Scientist: The target is a DUF3107 family protein from an Acidimicrobiia bacterium, possibly one domain of it, and the binder is a nanobody. Both are numbered sequentially along the chains shown.
Target sequence: MRVRIGLADTGTDVDVDIEDADAFVAELQEAIDSDKSLIWVEDPERGRYAIAVGKIAYVHIEGEQTRSVGLR
Starting nanobody: QVQLQESGGGLVQAGGSLRLSCAASGSDFLLNPLGWYRQAPGKQRELLASIILGGRTNYADSVKDRFTISRDNAKNTVYLQINSLKPEDTAVYYCNSHSPPPGDDGYDYWGQGTQVTVSS

Co-folded model of the target and the binder:
């Protein structure tokens, strides 16, 4: 499932392919609640990213069928 | 779609405090940047405080020593604690969620507002 992670300060985002987006959101929520500084995200093609939790502005989970039309 | 409902406003004496609440329904409330704005009669709506998904907050200089934004993810609720209130804080207070659409600019979702009136 394609997930777009919006980053603060730079105005960029990171597109990653996450197997279980609901599990990722739960992990991110736990990281925020626990004041963790980093979260790890694994992309099957590009490997692991360490993302500063404090720089995450938003997360957008794309639908199953299309990225630009008809969100689930 | 996101629906936002503000509460906690009312009449308060100068120097007093209120805790405003914004309850959200719908999906993905916590995944978007959230903010509090206010609009007094005859003035433009102004940003007071914001919080991003990662927890970083920003405040307008005029309120940053008196107002505190926070959120309770389990309750899908964002709060604004407003302390040391002055008559010039009298306004309608709005909760905002900025939801990015696929591909381009985001959309803003607004609540109906809650009136805060500060008497001298």
């Amino acid at each position: 499932m394609r997930v777009r992670i919006g980053l603060a300060d730079t105005g960029t985002d990171v597109d990653v392919d996450i197997e279980d987006a609901d599990a990722f959101v739960a992990e991110l929520q736990e990281a925020i609640d626990s004041d963790k500084s980093l979260i790890w995200v694994e992309d099957p093609e590009r490997g692991r990213y360490a993302i500063a939790v404090g720089k995450i502005a938003y997360v957008h989970i794309e639908g199953e069928q299309t990225r630009s039309v008809g969100l689930r | 779609q996101v629906q936002l409902q503000e509460s906690g406003g009312g009449l308060v004496q100068a120097g007093g405090s209120l805790r405003l609440s914004c309850a959200a329904s719908g999906s993905d409330f916590l995944l978007n940047p959230l903010g509090w704005y206010r609009q007094a009669p005859g003035k433009q709506r102004e940003l007071l405080a914001s919080i991003i998904l990662g927890g970083r907050t920003n405040y307008a200089d005029s309120v940053k020593d008196r107002f505190t934004i926070s959120r309770d993810n389990a309750k899908n609720t964002v709060y604004l604690q407003i302390n040391s209130l002055k008559p010039e804080d009298t306004a309608v207070y709005y909760c905002n969620s900025h939801s990015p659409p696929p591909g381009d600019d985001g959309y803003d979702y607004w609540g109906q507002g809650t009136q805060v009136t500060v008497s001298s």
Where does the binder sit?

Colleague: On a patch made by one face of a target helix, with V25, L28, Q29 and I32, and a neighbouring strand, A57 to H60. In the starting model, CDR2 does much of the work. L53 lies against L28, I32, I56, Y58 and V59, and its backbone hydrogen-bonds with that of A57. G54 pairs with I56 through backbone, I52 rests on A57, and R56 forms a salt bridge with D9. From CDR1, L31 covers V25 and V59 and shares a backbone hydrogen bond with V59. In CDR3, P100 meets Y58, P102 meets H60, and P101's backbone hydrogen-bonds to R4. The structures are modelled, and every verdict on binding is likewise computed from the predicted interface, not measured.

Scientist: Trial 1 is I52V+L53R, both in CDR2. What happens?

Colleague: The pair is predicted to be harmful, so the parent stays. I52 touches A57, while L53 fills the greasy pocket between helix and strand. The variant can't be placed reliably, so its new contacts are unknown. A likely reason is that arginine brings a charge to a spot lined with nonpolar side chains.

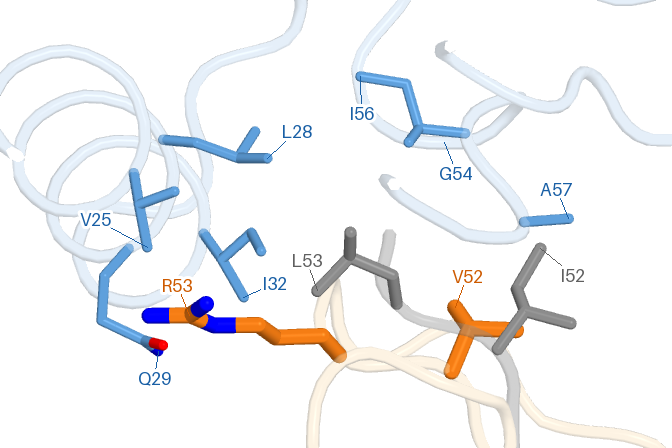
I52V+L53R laid onto the earlier design's pose, near target residues L28, I32 and A57; old side chains are gray, new ones orange and the target's residues blue. In every panel, a dashed line is a polar contact in that particular model; the text follows the consensus of the predictions, so the two can differ.

Scientist: Trial 2 moves to CDR3 with P102Y+G103N. Does a larger ring help?

Colleague: This one is predicted to be harmless, with no real change, and the parent is kept. P102 leaves H60, and Y102 lies against Y58 instead. G103 only grazes R4, and N103 has no lasting contact. One contact seems to be traded for another.

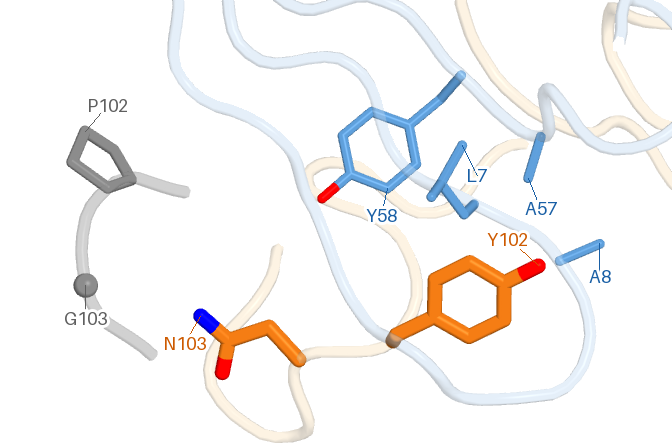
P102Y+G103N, with the old binder laid onto the new pose, near target residues A57 and Y58.

Scientist: Trial 3 is L53Q+G103D. Glutamine is polar but uncharged; is that tolerated at 53?

Colleague: No, the pair is predicted to be harmful, and the parent stays. L53 again gives up its place among L28, I32, I56, Y58 and V59, and the model finds no dependable position for the variant. Glutamine's polarity probably suits those neighbours poorly, but G103D changes too, so the blame can't be divided.

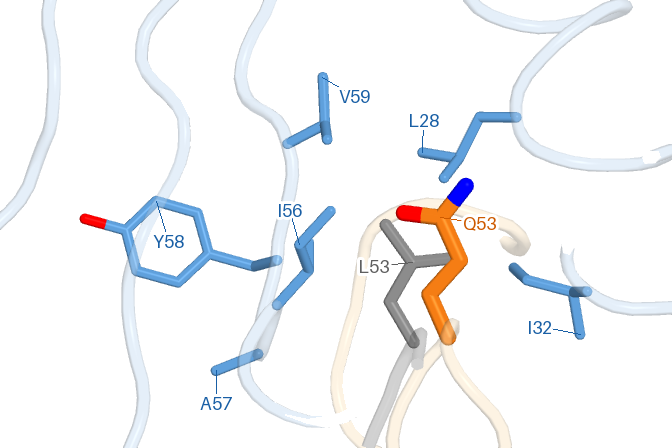
L53Q laid onto the earlier design's pose, near target residues L28, I32, I56, A57, Y58 and V59.

Scientist: Trial 4 keeps position 53 nonpolar but smaller, and charges CDR1: L31R+L53V.

Colleague: Harmful again, by prediction; the parent doesn't change. L31 sits against V25 and V59, and L53 spans the helix and strand. Neither replacement gets a trustworthy placement. Arginine's charge beside two valines is a plausible problem, though the trial doesn't separate it from the loss of bulk at 53.

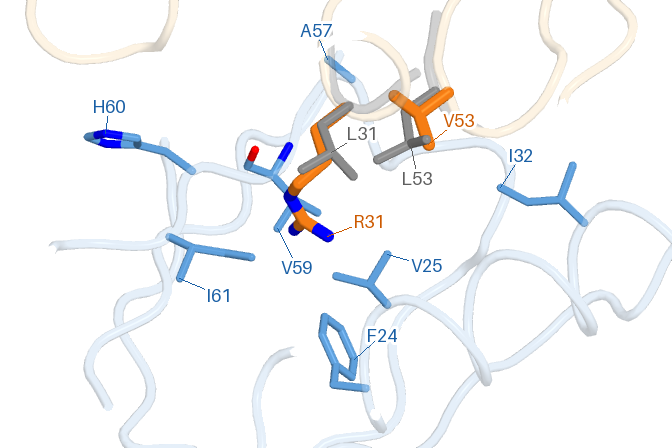
L31R+L53V laid onto the earlier design's pose, near target residues V25, I32, A57 and V59.

Scientist: Trial 5 is a single mutation in CDR1, L30F. What does the ring do?

Colleague: It is predicted to be helpful, and the variant becomes the parent. L30 merely brushes Q29, whereas F30 reaches across V25, L28, Q29 and I32. L31 lets go of V25 in exchange. The larger aromatic side chain probably covers more of the helix's nonpolar face, and here the credit belongs to one mutation.

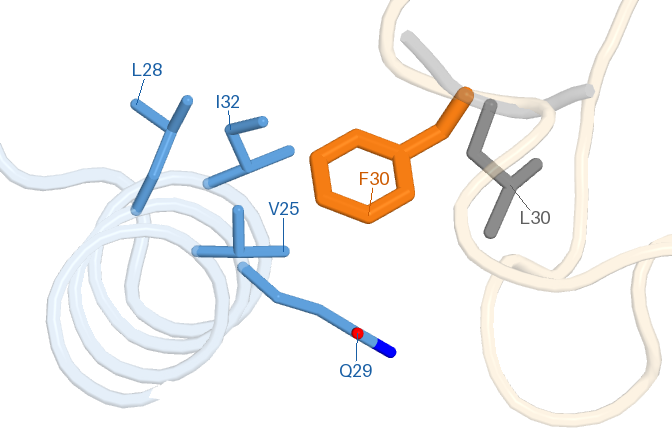
L30F near target residues V25, L28, Q29 and I32.

Scientist: Trial 6, on the parent with F30, is I52S+R56D. That reverses the charge facing D9.

Colleague: The prediction is strongly harmful, so the parent holds. I52 rests on A57, and R56 bridges to D9, although K55's like charge is also close. The variant has no reliable pose. Putting an aspartate where an arginine faced D9 likely swaps attraction for repulsion, while I52S also removes nonpolar bulk.

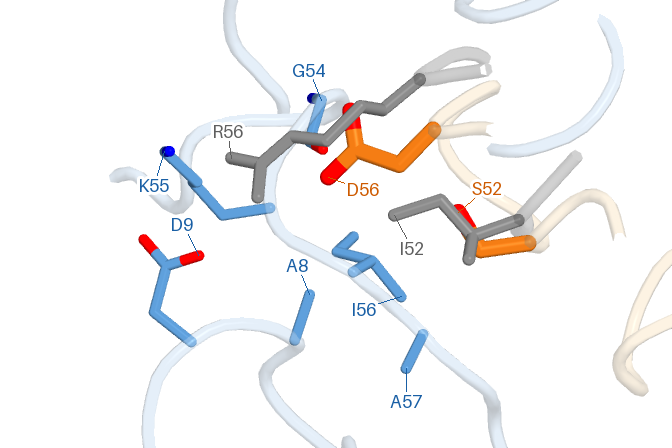
I52S+R56D near target residues D9, K55 and A57.

Scientist: Trial 7 is F30I+R56N. Can a branched aliphatic replace the ring?

Colleague: Not in this pairing, which is predicted to be severely harmful; the parent remains. F30 covers V25, L28, Q29 and I32, and R56 holds D9. The new contacts can't be read with confidence. Asparagine has no charge to offer D9, which may matter as much as losing the ring.

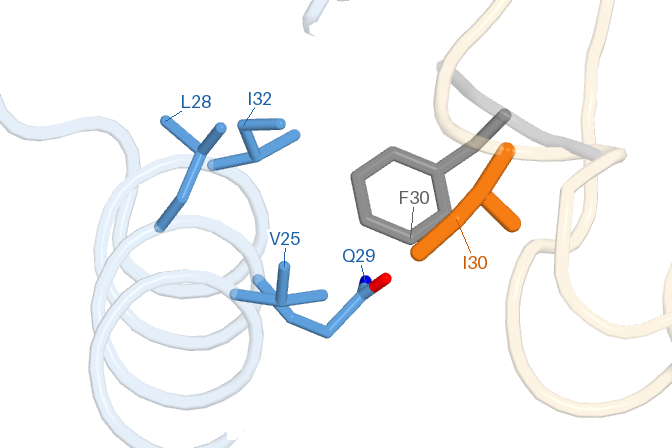
F30I near target residues V25, L28, Q29 and I32.

Scientist: Trial 8 joins CDR1 and CDR3: P33I+P102R.

Colleague: Together they are predicted to be helpful, and the pair is carried forward. Residue 33 rests on Y58 before and after. P102 has no steady contact in this parent, but R102 forms salt bridges with D13 and D15. It also lies along R4, whose like charge is a possible cost. P100's backbone gains a hydrogen bond to R4. The opposite charges offer a likely reason, but P33I isn't tested alone.

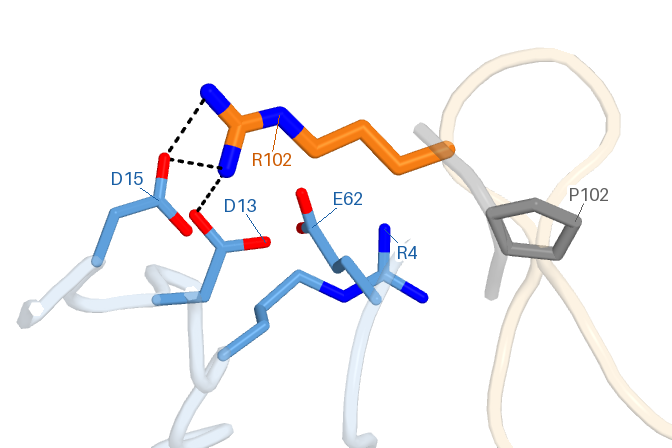
P102R, with the old binder laid onto the new pose, near target residues R4, D13, D15 and E62.

Scientist: Trial 9 returns to CDR2 with I52R+G54V.

Colleague: That is predicted to be badly harmful, and the parent is retained. I52 touches A57, and G54 makes its backbone pairing with I56. With both changed, the model gives no dependable arrangement. The arginine may be a poor match for small, nonpolar A57, and valine adds bulk at 54; the trial can't say which counts more.

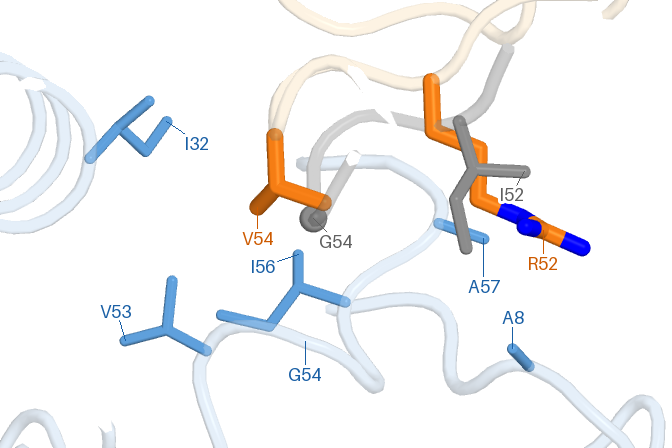
I52R+G54V near target residues A57, G54 and I56.

Scientist: Trial 10 is F29I+P101G. Do these residues even reach the target?

Colleague: Hardly, yet the pair is predicted to be helpful and becomes the parent. Residue 29 has no steady contact as either F or I. P101 has none in this parent, and G101 only skims R4. P100 even loses its backbone hydrogen bond to R4. The contacts don't explain the gain.

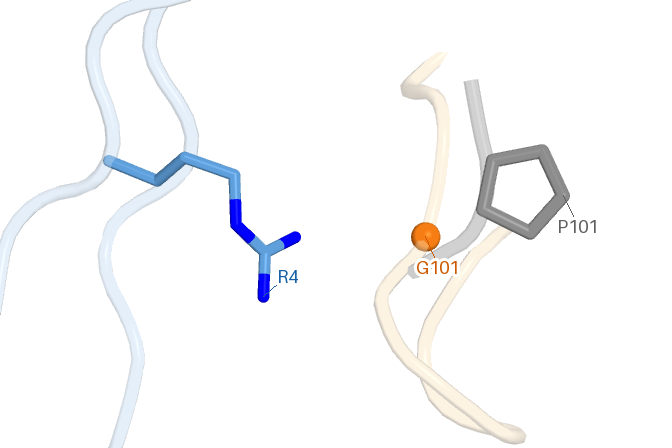
P101G near target residue R4.

Scientist: Trial 11 is N32Y+L53I. Isoleucine is about as greasy as leucine, so is 53 satisfied?

Colleague: The pair is predicted to be strongly harmful, and the parent stays. Oddly, I53 keeps L53's neighbours and its backbone hydrogen bond with A57. N32 lightly touches A57, Y58 and V59; Y32 loses only V59. D105 even moves away from the like charge of E62. Nothing in these contacts accounts for so large a drop.

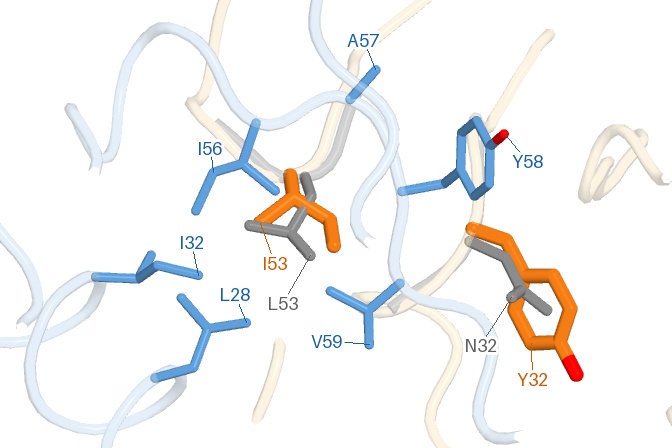
N32Y+L53I near target residues L28, I32, I56, A57, Y58 and V59.

Scientist: Trial 12 is F30L+G54V.

Colleague: Also strongly harmful by prediction, leaving the parent in place. F30 gives up its cover over V25, L28, Q29 and I32, and G54 its known pairing with I56, with no trustworthy pose to show what replaces them. Leucine is smaller than phenylalanine, which fits the gain from L30F, but G54V may contribute as well.

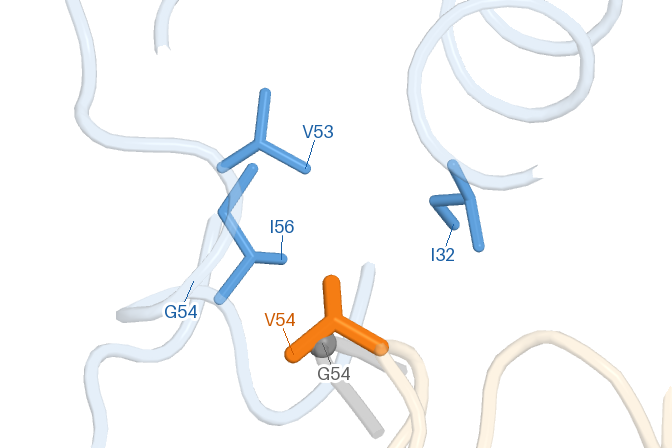
G54V near target residues I32, V53, G54 and I56.

Scientist: Trial 13 is I33V+R56S, a small trim and a lost charge.

Colleague: It is predicted to be harmful, and the parent goes on unchanged. I33 sits firmly against A57 and Y58, while the shorter V33 only grazes them. R56 bridges to D9, but S56 just touches the target's G54. Serine can't replace that charge pairing, a likely part of the loss. D105 also ends up farther from E62, which doesn't rescue the design.

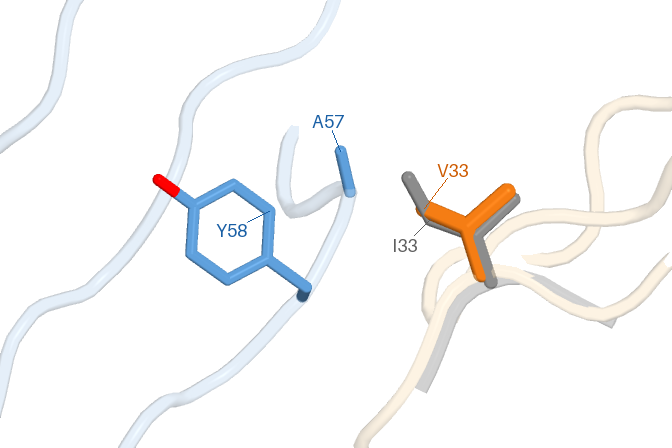
I33V near target residues A57 and Y58.

Scientist: Trial 14 is D28L+S99D, removing one acid and adding another.

Colleague: The exchange is predicted to be helpful, and it becomes the parent. Residue 28 touches V25 and Q29 only lightly in both forms. S99 hydrogen-bonds to H60; D99 keeps that bond and also lies against Y58. The added contact may help, but D28L could matter too.

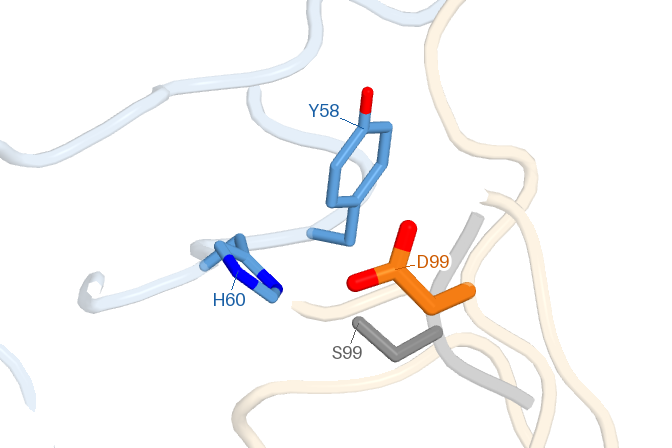
S99D near target residues Y58 and H60.

Scientist: Trial 15 is G54S+Y107L. Serine is a gentler change than valine at 54.

Colleague: Even so, the pair is predicted to be harmful, and the parent stays. S54 keeps the backbone pairing with I56, and its side chain adds hydrogen bonds to the backbone of the target's G54 and I56. Y107, which skims H60 and Q65, becomes an L107 without steady contact. Elsewhere, I33 loses A57, D99 loses Y58, and D105 loses a salt bridge with R4. Those wider losses probably outweigh the local gains.

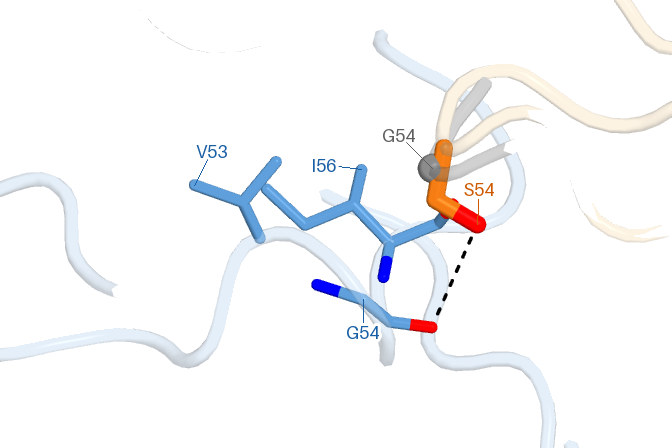
G54S near target residues V53, G54 and I56.

Scientist: Trial 16 puts aromatics at two leucine sites: L31W+L53F.

Colleague: The prediction is heavily harmful, so the parent is kept. L31 sits on V59 and shares a backbone hydrogen bond with it; L53 fills the space between helix and strand. The variant can't be positioned confidently. Both new side chains are bulkier, so crowding is a reasonable suspicion, not a demonstrated cause.

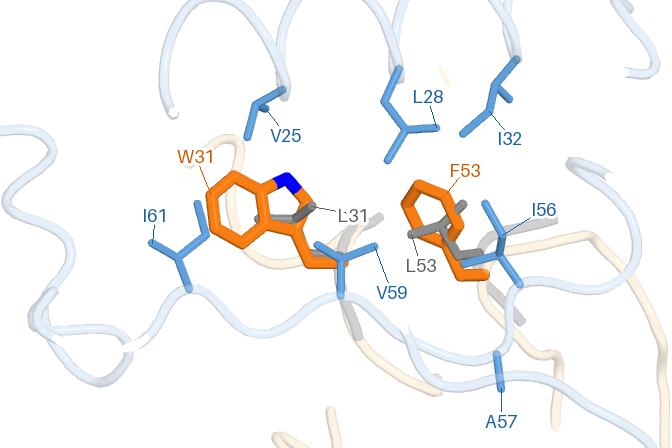
L31W+L53F near target residues L28, I32, A57 and V59.

Scientist: Trial 17 is G54P+G106L.

Colleague: This too is predicted to be greatly harmful, and the parent stands. G54 pairs with I56 through backbone, while G106 has no steady contact. No reliable pose emerges. Proline lacks the backbone N–H of other residues, which may disturb that pairing, though G106L is a second suspect.

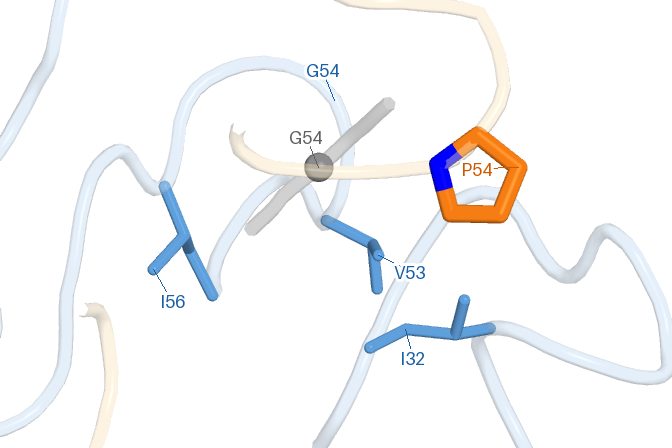
G54P laid onto the earlier design's pose, near target residues I32, V53, G54 and I56.

Scientist: Which design is best overall, then?

Colleague: The parent from trial 14, carrying D28L+F29I+L30F+P33I+S99D+P101G+P102R. It is predicted to be far better than the start, with moderate confidence in its modelled interface.
Final nanobody: QVQLQESGGGLVQAGGSLRLSCAASGSLIFLNILGWYRQAPGKQRELLASIILGGRTNYADSVKDRFTISRDNAKNTVYLQINSLKPEDTAVYYCNSHDPGRGDDGYDYWGQGTQVTVSS

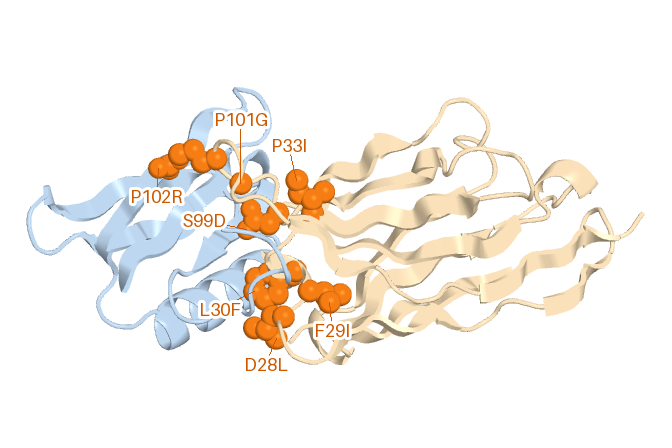
The whole final complex, with the target pale blue, the binder pale orange and the side chains that differ from the start as orange spheres.

Scientist: What does this target want from a binder?

Colleague: The predictions favor a nonpolar core with charges at its edges. At 30, phenylalanine over V25, L28, Q29 and I32 has the clearest support, because L30F is tested alone. Keep leucine at 53: R, Q, V, I and F all appear in harmful pairs, though none is isolated and the contacts don't explain isoleucine's failure. Leucine at 31 and isoleucine at 52 and 33 also look worth keeping, with the same caution about paired mutations.

Keep G54, since V, S and P all come in losing pairs, even when serine preserves the backbone pairing. Around the rim, place arginine at 56 for D9; D, N and S there all accompany losses. Arginine at 102 suits D13 and D15, and aspartate at 99 suits Y58 and H60, though both arrive with partners. Above all, avoid putting charge into the nonpolar core or giving up the charge that faces D9.